# Designing a minibinder against the ferric uptake regulation protein

The target is the ferric uptake regulation protein from Bacteroidales.

Target sequence: MQEKEVYDYLTAHGVKASVQRVAVMQYLLQQMGHPTVDEIYQALVDHIPTLSKTTVYNTLRLLMEHGVVRMLTIDGKNANFDGVTEPHAHFLCHQCGRIFNIESPSELLAAPPTAPQGFAIETADLYYRGVCPDCLAKQDT

Starting binder: SAERNFIKNMSFKELAIVYDAAVSAARKLRAAGKLKTDEDEFIDLFWKKLTKRMSGVDEGEFKIFARAAYKKVRNSKTDEEINDAIDDLLFQ

Predicted starting complex, target first:
Amino acid sequence: MQEKEVYDYLTAHGVKASVQRVAVMQYLLQQMGHPTVDEIYQALVDHIPTLSKTTVYNTLRLLMEHGVVRMLTIDGKNANFDGVTEPHAHFLCHQCGRIFNIESPSELLAAPPTAPQGFAIETADLYYRGVCPDCLAKQDT
Amino acid sequence: SAERNFIKNMSFKELAIVYDAAVSAARKLRAAGKLKTDEDEFIDLFWKKLTKRMSGVDEGEFKIFARAAYKKVRNSKTDEEINDAIDDLLFQ
Repeated sequence: MQEKEVYDYLTAHGVKASVQRVAVMQYLLQQMGHPTVDEIYQALVDHIPTLSKTTVYNTLRLLMEHGVVRMLTIDGKNANFDGVTEPHAHFLCHQCGRIFNIESPSELLAAPPTAPQGFAIETADLYYRGVCPDCLAKQDT
Repeated sequence: SAERNFIKNMSFKELAIVYDAAVSAARKLRAAGKLKTDEDEFIDLFWKKLTKRMSGVDEGEFKIFARAAYKKVRNSKTDEEINDAIDDLLFQ
């Protein structure tokens, strides 16, 4: 996504643009991965030396509050961040540590769970864990 | 406005360099107690930091922009206020 599209996207979601907010959002939208705060910081700090890890984290919190970023807890120890907010599932390979996007099995994500009395469901996550195809192929050789 | 001529055709990468140079210059002068009073030193330091990373910079358009940036940042009391002031100028 080009910078103008990122600016328009943030503005459409009520986020006041800044150089650091646009940079973080653009990085997330250009990556196929699911970076941590540290990975985002390291990717941008040579480009924007005045950036801090605290600013990256606060930016991600703001972007989550406005619905343009999701936090993944699939790893259990590190928060991973995703600029794709359309419903989809994630897969963690416990051998290589990579996190993959999985096409949403629409019945699992689209079907509302039976909600307990008076609960308001705001989000749902579907996480798979196992061994990815690349790691399986290495086992077979 | 005339101050926007300097940045109007810049890529985001170029805007980030301008942002960083301006913020860095302002933070340095504030730490030295000079930001509120020393516009010329701000402009000189901003120019130096900018031209270290960017070539082909129109000095006349730069100075118009830098004076607008100075007016925005001169009374800042924190690094966050400096950042916000420069962002406001870039994303008017």

Every structure and binding outcome here is a computed prediction, and nothing has been measured.

## 1. A16S and D88P

Binder A16, in helix 2, grazes target V19 and I48, while D88, in helix 5, forms a salt bridge with target K16. Is complex formation favoured or disfavoured by A16S with D88P?

Result: Disfavoured, by prediction.

No reliable binding mode emerges. Proline removes the charge and may distort the helix, and serine is polar beside hydrophobic neighbours, so either could be responsible.

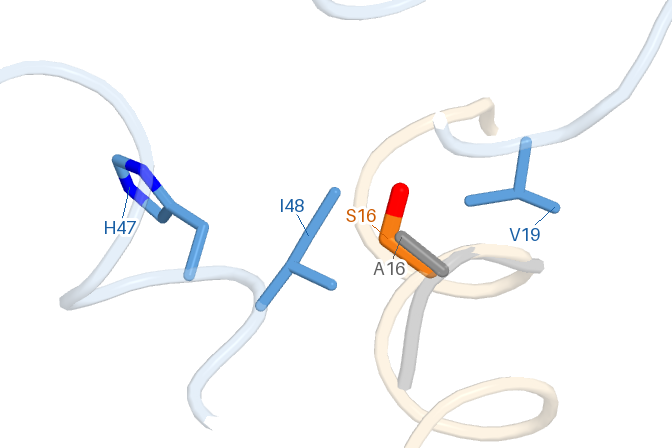
A16S near target V19, H47 and I48, with the old side chain gray, the new one orange and the target's residues blue. Throughout, dashed lines are the polar contacts of just the one model drawn; a bond that most other predictions lack is treated as absent in the text.

## 2. A16Y, Y19K and D87Y

Besides A16, this mutant changes binder Y19, which lies against target V19 and hydrogen-bonds to Q20, and D87, which touches target S18 and hydrogen-bonds to the V19 backbone. Do these mutations tend to improve or spoil binding?

Result: They spoil predicted binding badly.

The binder finds no dependable placement. Added bulk at 16 and 87 may crowd the interface, and lysine cannot reproduce the flat ring at 19.

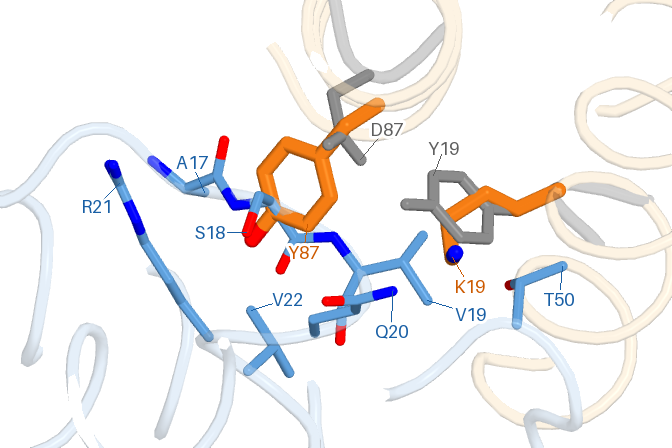
Y19K and D87Y, laid onto the earlier design's pose, near target S18, V19 and Q20.

## 3. K8R, L15K and L89M

Binder K8, L15 and L89, in helices 1, 2 and 5, have no lasting contact with the target. Would a mutant carrying K8R, L15K and L89M lose its grip?

Result: Yes, its predicted grip loosens greatly.

The complex becomes uncertain, which the contacts do not explain. A disturbance of the binder's own fold is one possibility.

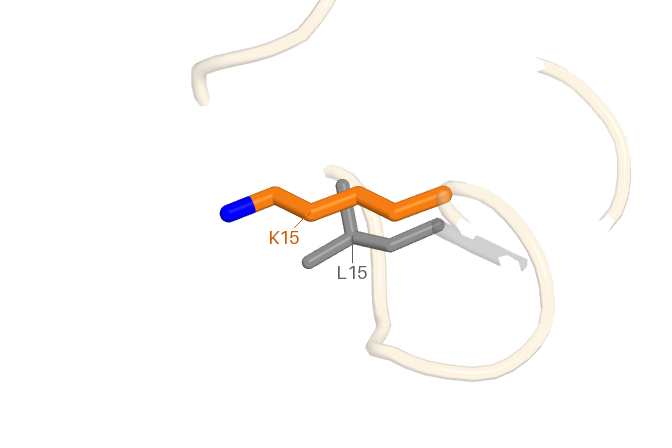
L15K, with no target residue close enough to draw.

## 4. Y19T, D20L and D88Q

Binder Y19 meets target V19 and Q20, and D88 pairs with target K16. Binder D20 rests against target P49 and hydrogen-bonds to the side chain and backbone of T50. Do Y19T, D20L and D88Q favour the complex?

Result: No, it is strongly disfavoured in the prediction.

No convincing arrangement remains. Leucine's side chain cannot hydrogen-bond, glutamine is uncharged and threonine is short, so the losses probably add up.

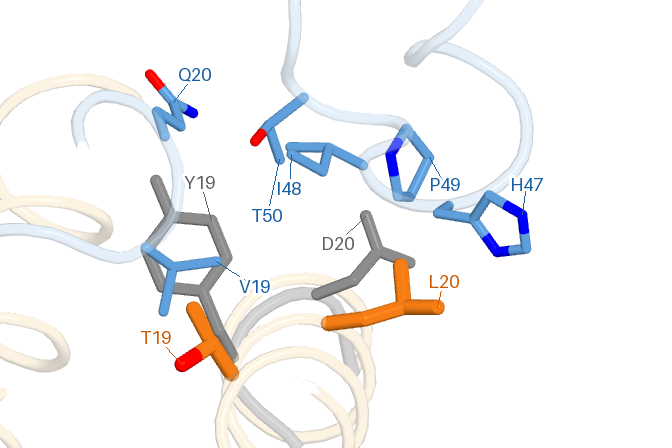
Y19T and D20L near target V19, Q20, P49 and T50.

## 5. F62A and N83Y

Neither binder F62, in helix 4, nor N83, in helix 5, steadily touches the target. Does removing a ring with F62A and adding one with N83Y improve or spoil binding?

Result: It seems to do neither in the model.

Both new residues also stay off the interface, which probably explains the tolerance. The starting design remains the current lead.

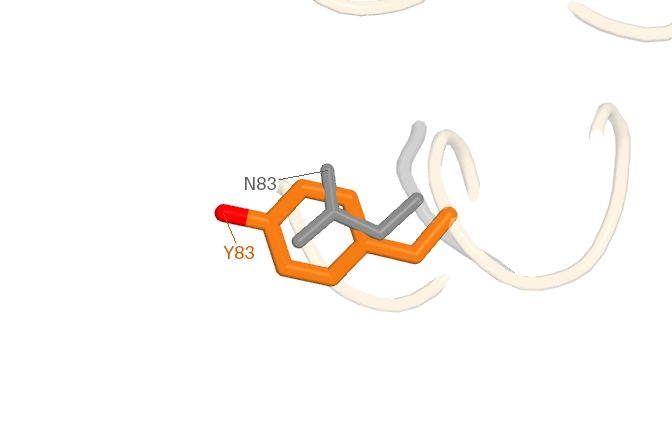
N83Y, with no target residue close enough to draw.

## 6. Y19N, R27S and D87P

Binder Y19 and D87 both engage the target around V19, while R27, in helix 2, just brushes target T50. If Y19N, R27S and D87P were made, would the grip loosen?

Result: Yes, it is expected to loosen sharply.

The docking is unreliable. Asparagine lacks the ring, and proline gives up a hydrogen bond and may bend helix 5, although no single mutation is isolated.

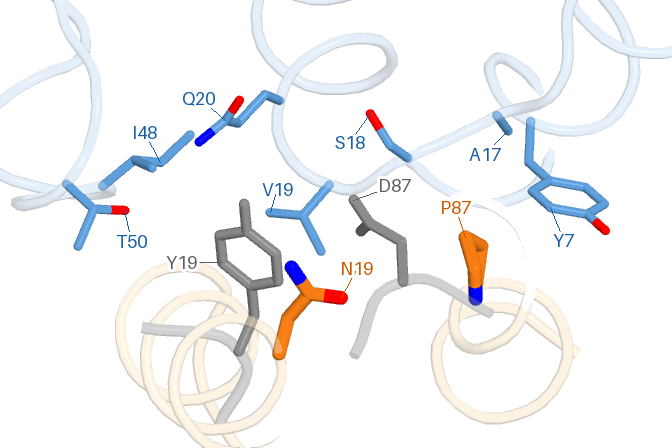
Y19N and D87P near target S18, V19 and Q20.

## 7. S24A and F91Y

Binder S24, in helix 2, makes no regular target contact, whereas F91, in helix 5, nestles against target Y7, A17, S18 and V19. Is the complex favoured or disfavoured by S24A with F91Y?

Result: Favoured, by prediction, and this mutant becomes the current lead.

Y91 keeps the ring's contacts and adds a hydrogen bond to target E3. Binder A24 grazes target T50, and D20 now reaches target I48. The new hydroxyl is a plausible cause, but alanine's preference for helices may also help.

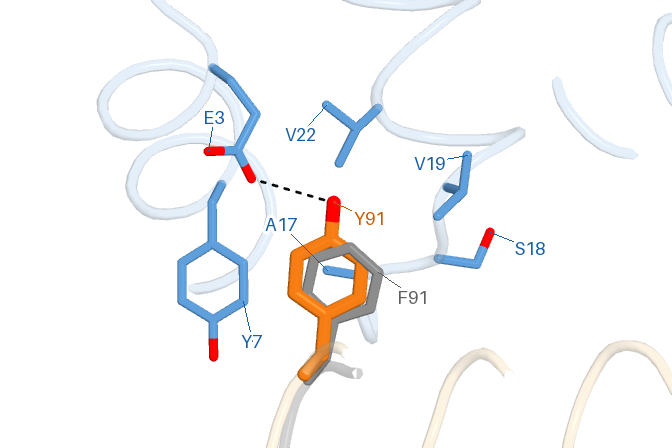
F91Y among target E3, Y7, A17, S18 and V19.

## 8. A16I

Binder A16 still only skims target V19 and I48. Does A16I tend to improve or spoil binding?

Result: It improves predicted binding and is carried into the current lead.

Isoleucine sits firmly against target I48, while binder F12 trades its contact with target V19 for Q26. This lone mutation probably fills a hydrophobic gap, one for which serine may be too polar and tyrosine too large.

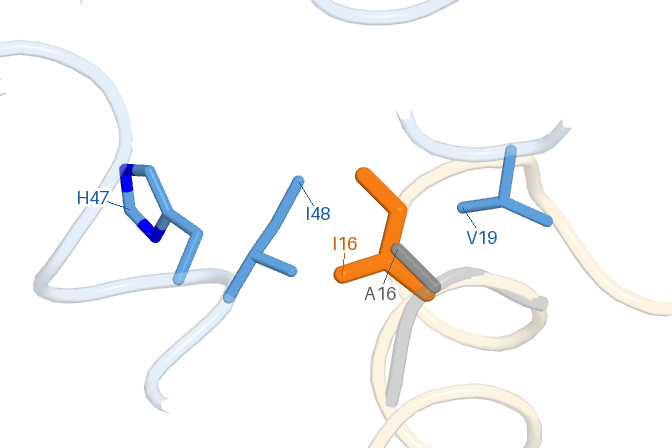
A16I beside target V19, H47 and I48.

## 9. A2R, L15K and R27W

Binder A2, in helix 1, and L15 have no persistent target contacts, and R27 lightly touches target T50. Would A2R, L15K and R27W cost the binder its grip?

Result: No, its modelled grip tightens, and all three join the current lead.

K15 forms a salt bridge with target E3, W27 lays its broad ring against target T50, and R2 stays clear. Either new contact could explain the gain. L15K also appeared in mutant 3, so its company or the surrounding sequence seems to matter.

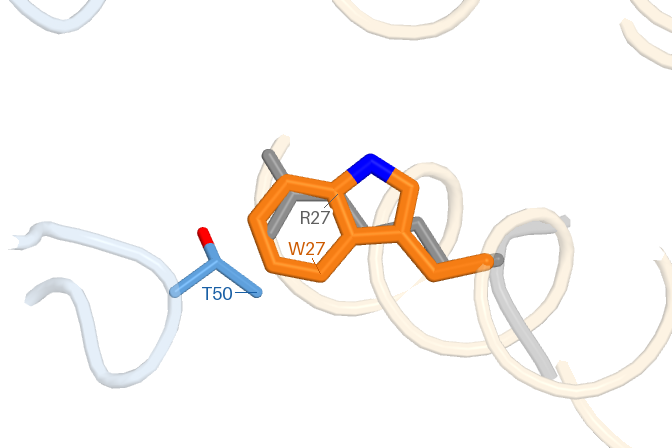
R27W next to target T50.

## 10. Y19F and Y91F

Binder Y19 hydrogen-bonds to target Q20, and Y91 to target E3. Is complex formation favoured when Y19F and Y91F remove their hydroxyls?

Result: No, the prediction disfavours it.

Both rings stay in contact, but both hydrogen bonds vanish. F91 also loses target A17, and binder D20 loses target I48. At least one of the hydroxyls probably contributes.

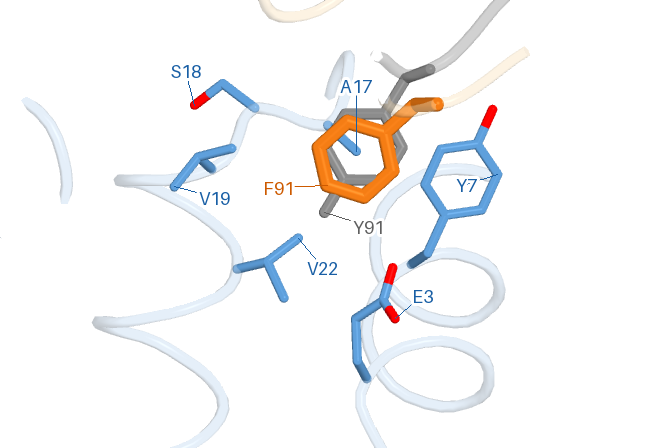
Y91F among target E3, Y7, A17 and V19.

## 11. D20S and Y91R

Binder D20 hydrogen-bonds to target T50 and touches I48 and P49, while Y91 covers the target patch around Y7 and V19. Do D20S and Y91R improve or spoil binding?

Result: They tend to spoil it, as computed.

S20 only skims the target from H47 to T50, without the hydrogen bonds. R91 bonds to the backbone of target A17, but gives up the Y7 patch and lies against target K16. Lost contacts and repulsion between these positive charges may both hurt.

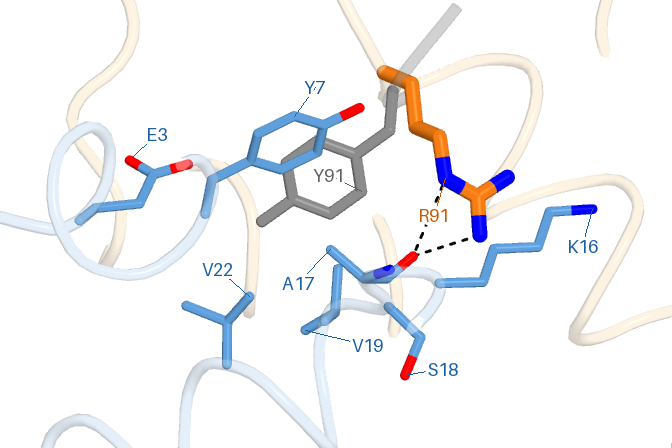
Y91R near target E3, Y7, K16 and A17.

## 12. R53L, D87W and L90Y

Binder R53, in helix 3, hydrogen-bonds to the backbone of target H47. D87 does the same at target V19, which binder L90 grazes. Would R53L, D87W and L90Y loosen the grip?

Result: Yes, a large loss of grip is predicted.

The model cannot place the binder with confidence. The mutations remove side chains that bond to the target's backbone, and the large rings may crowd V19.

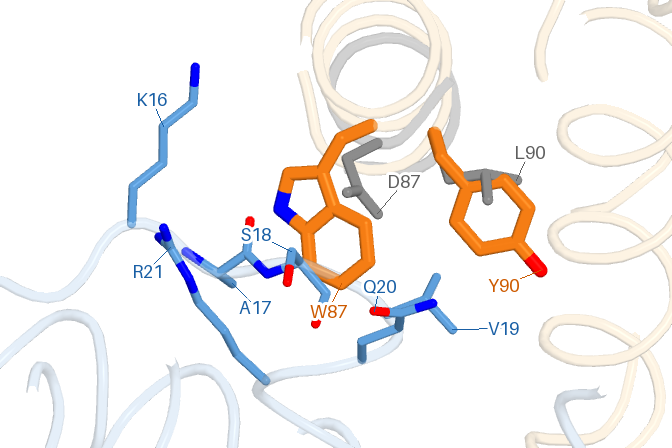
D87W and L90Y, laid onto the earlier design's pose, near target S18, V19 and Q20.

## 13. N5D

Binder N5, in helix 1, has no stable contact with the target. Is the complex favoured or disfavoured by N5D?

Result: Neither, as predicted formation is about the same.

The aspartate finds no partner either, so its charge is probably too remote to matter. The current lead stays.

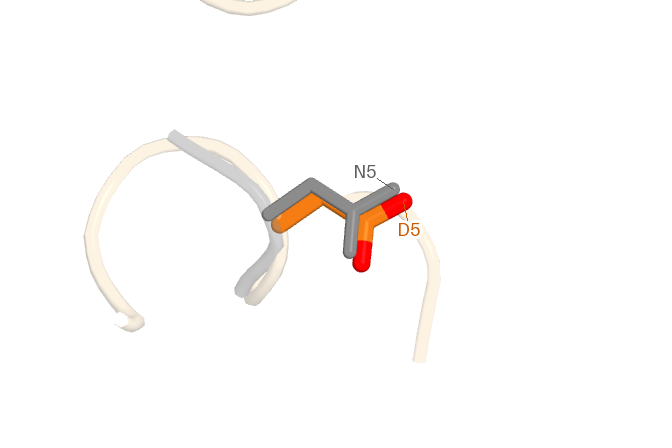
N5D, with no target residue close enough to draw.

## 14. I86V

Binder I86 is next to D87 in helix 5 but does not itself engage the target. Does I86V improve or spoil binding?

Result: It appears to do neither in the prediction, and is not kept.

Valine also makes no steady contact, and it preserves the branched, hydrophobic character that the helix may rely on.

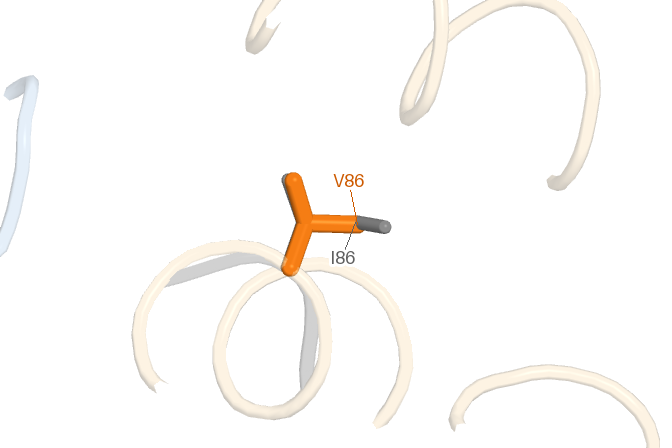
I86V, with no target residue close enough to draw.

## 15. I43V

Binder I43, in helix 3, lies outside the interface. If I43V were made, would the binder lose its grip?

Result: No, the expected grip stays much the same.

V43 remains off the target, and the fold presumably absorbs the loss of a methyl group. The current lead is unchanged.

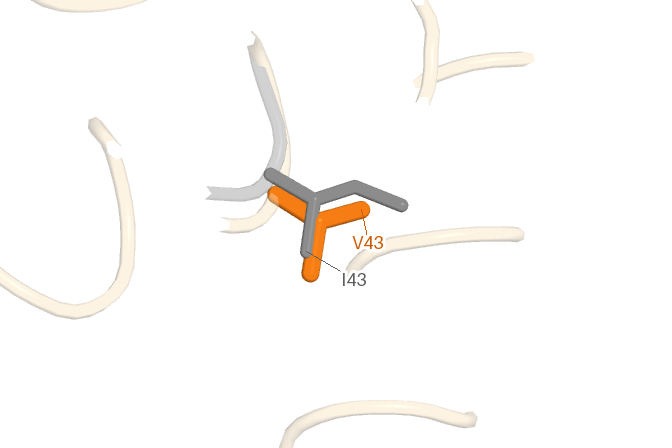
I43V, with no target residue close enough to draw.

## 16. W27R and Y91F

Binder W27 leans on target T50, and Y91 hydrogen-bonds to target E3. Is the complex favoured or disfavoured when W27R and Y91F restore the starting residues?

Result: Disfavoured, according to the model.

R27 swaps ring contact for a hydrogen bond to the T50 backbone. F91 retains its other neighbours but loses E3. The result echoes mutant 10 and supports a role for that hydroxyl, though losing tryptophan may also count.

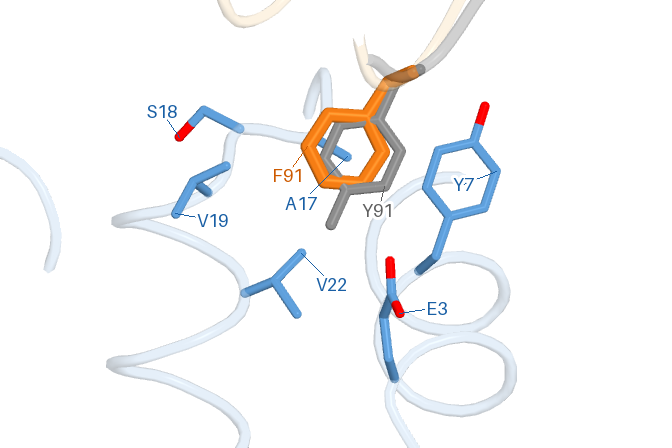
Y91F beside target E3, Y7, S18 and V19.

## 17. Y91M

Binder Y91 sets its ring against target Y7, A17, S18 and V19, and its hydroxyl against E3. Does Y91M alone improve or spoil binding?

Result: It spoils predicted binding severely.

Methionine still touches target Y7, S18 and V19, but not A17 or E3. Elsewhere, binder Y19 loses its bond to target Q20, D20 loses target I48, and F12 regains target V19. A rigid, hydroxyl-bearing ring at 91 seems to help seat the whole interface.

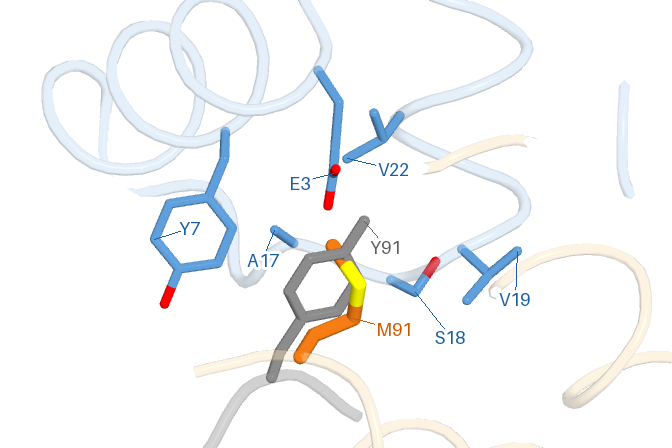
Y91M among target E3, Y7, A17 and V19.

## 18. E3P and D38A

The binder's own E3, in helix 1, and D38, in a loop, make no sustained target contact. Would E3P with D38A loosen the grip?

Result: No, the computed grip is about the same, and the current lead stands.

Neither new residue engages the target, and proline is often tolerated near the start of a helix. Binder Y19 loses its hydrogen bond to target Q20, suggesting that this bond is not essential.

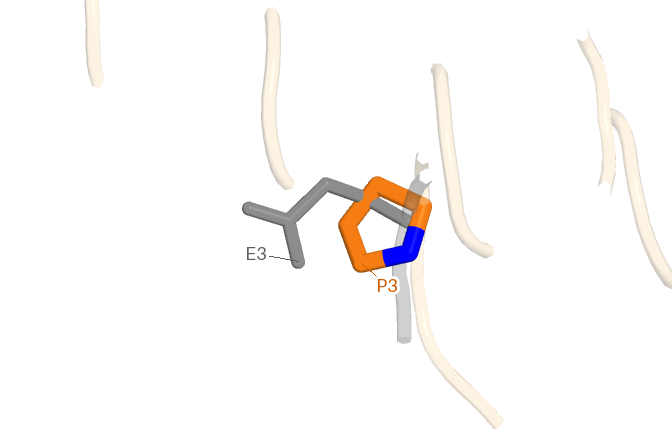
E3P, with no target residue close enough to draw.

## 19. I16L and R53F

Binder I16 now fits against target V19 and I48, and R53 hydrogen-bonds to the backbone of target H47. Do I16L and R53F favour or disfavour the complex?

Result: They strongly disfavour it in the prediction.

L16 keeps the same neighbours, but F53 has no steady target contact, and binder Y91 loses target A17. Losing arginine's bond is a likely cause, though leucine's different shape cannot be excluded.

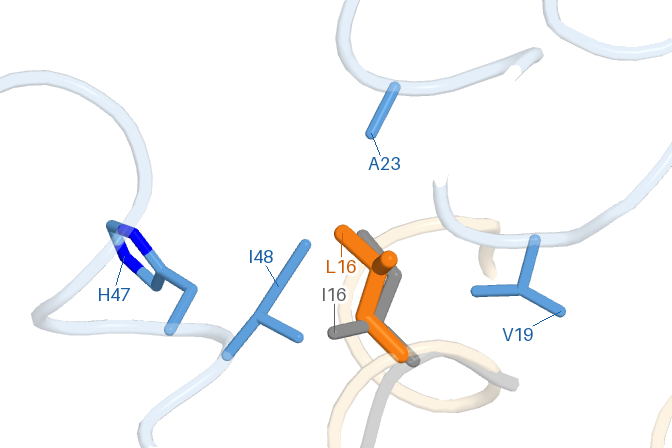
I16L near target V19, A23, H47 and I48.

## What this target wants from a binder

The best design is mutant 9, which carries A2R, L15K, A16I, S24A, R27W and F91Y. It is predicted to bind far better than the starting design, through a confidently modelled interface.

Final binder: SRERNFIKNMSFKEKIIVYDAAVAAAWKLRAAGKLKTDEDEFIDLFWKKLTKRMSGVDEGEFKIFARAAYKKVRNSKTDEEINDAIDDLLYQ

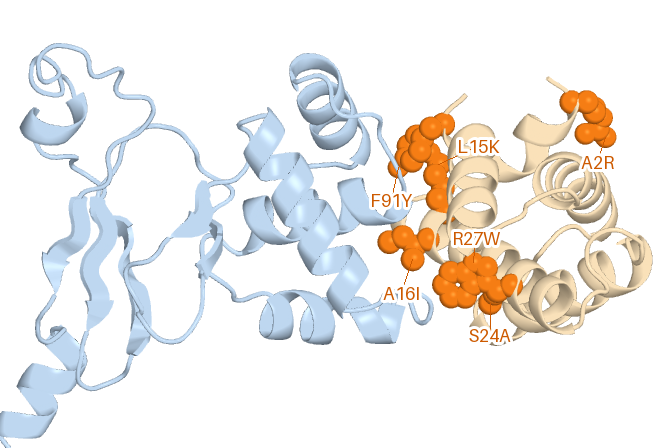
The final complex, with the target pale blue, the binder pale orange and the side chains that differ from the start as orange spheres.

The predictions favour an interface carried by binder helices 2 and 5. The clearest preferences, each tested alone, are isoleucine at 16, against target V19 and I48, and tyrosine at 91, reaching target Y7 and E3. The favoured design also has aromatic rings at 12, by target V22 and A23, at 19, by V19 and Q20, and at 27, by T50, where binder V23 adds hydrophobic contact.

Around these, the predictions favour matched polar partners, although the evidence comes from combined mutations. Binder K15 pairs with target E3, and binder D88 with target K16. Binder D20, R53 and D87 hydrogen-bond to the target's backbone at T50, H47 and V19, respectively.

The models argue against replacing these polar anchors with hydrophobic residues, putting proline at 87 or 88, removing the ring at 19 or 91, and placing positive charge beside target K16.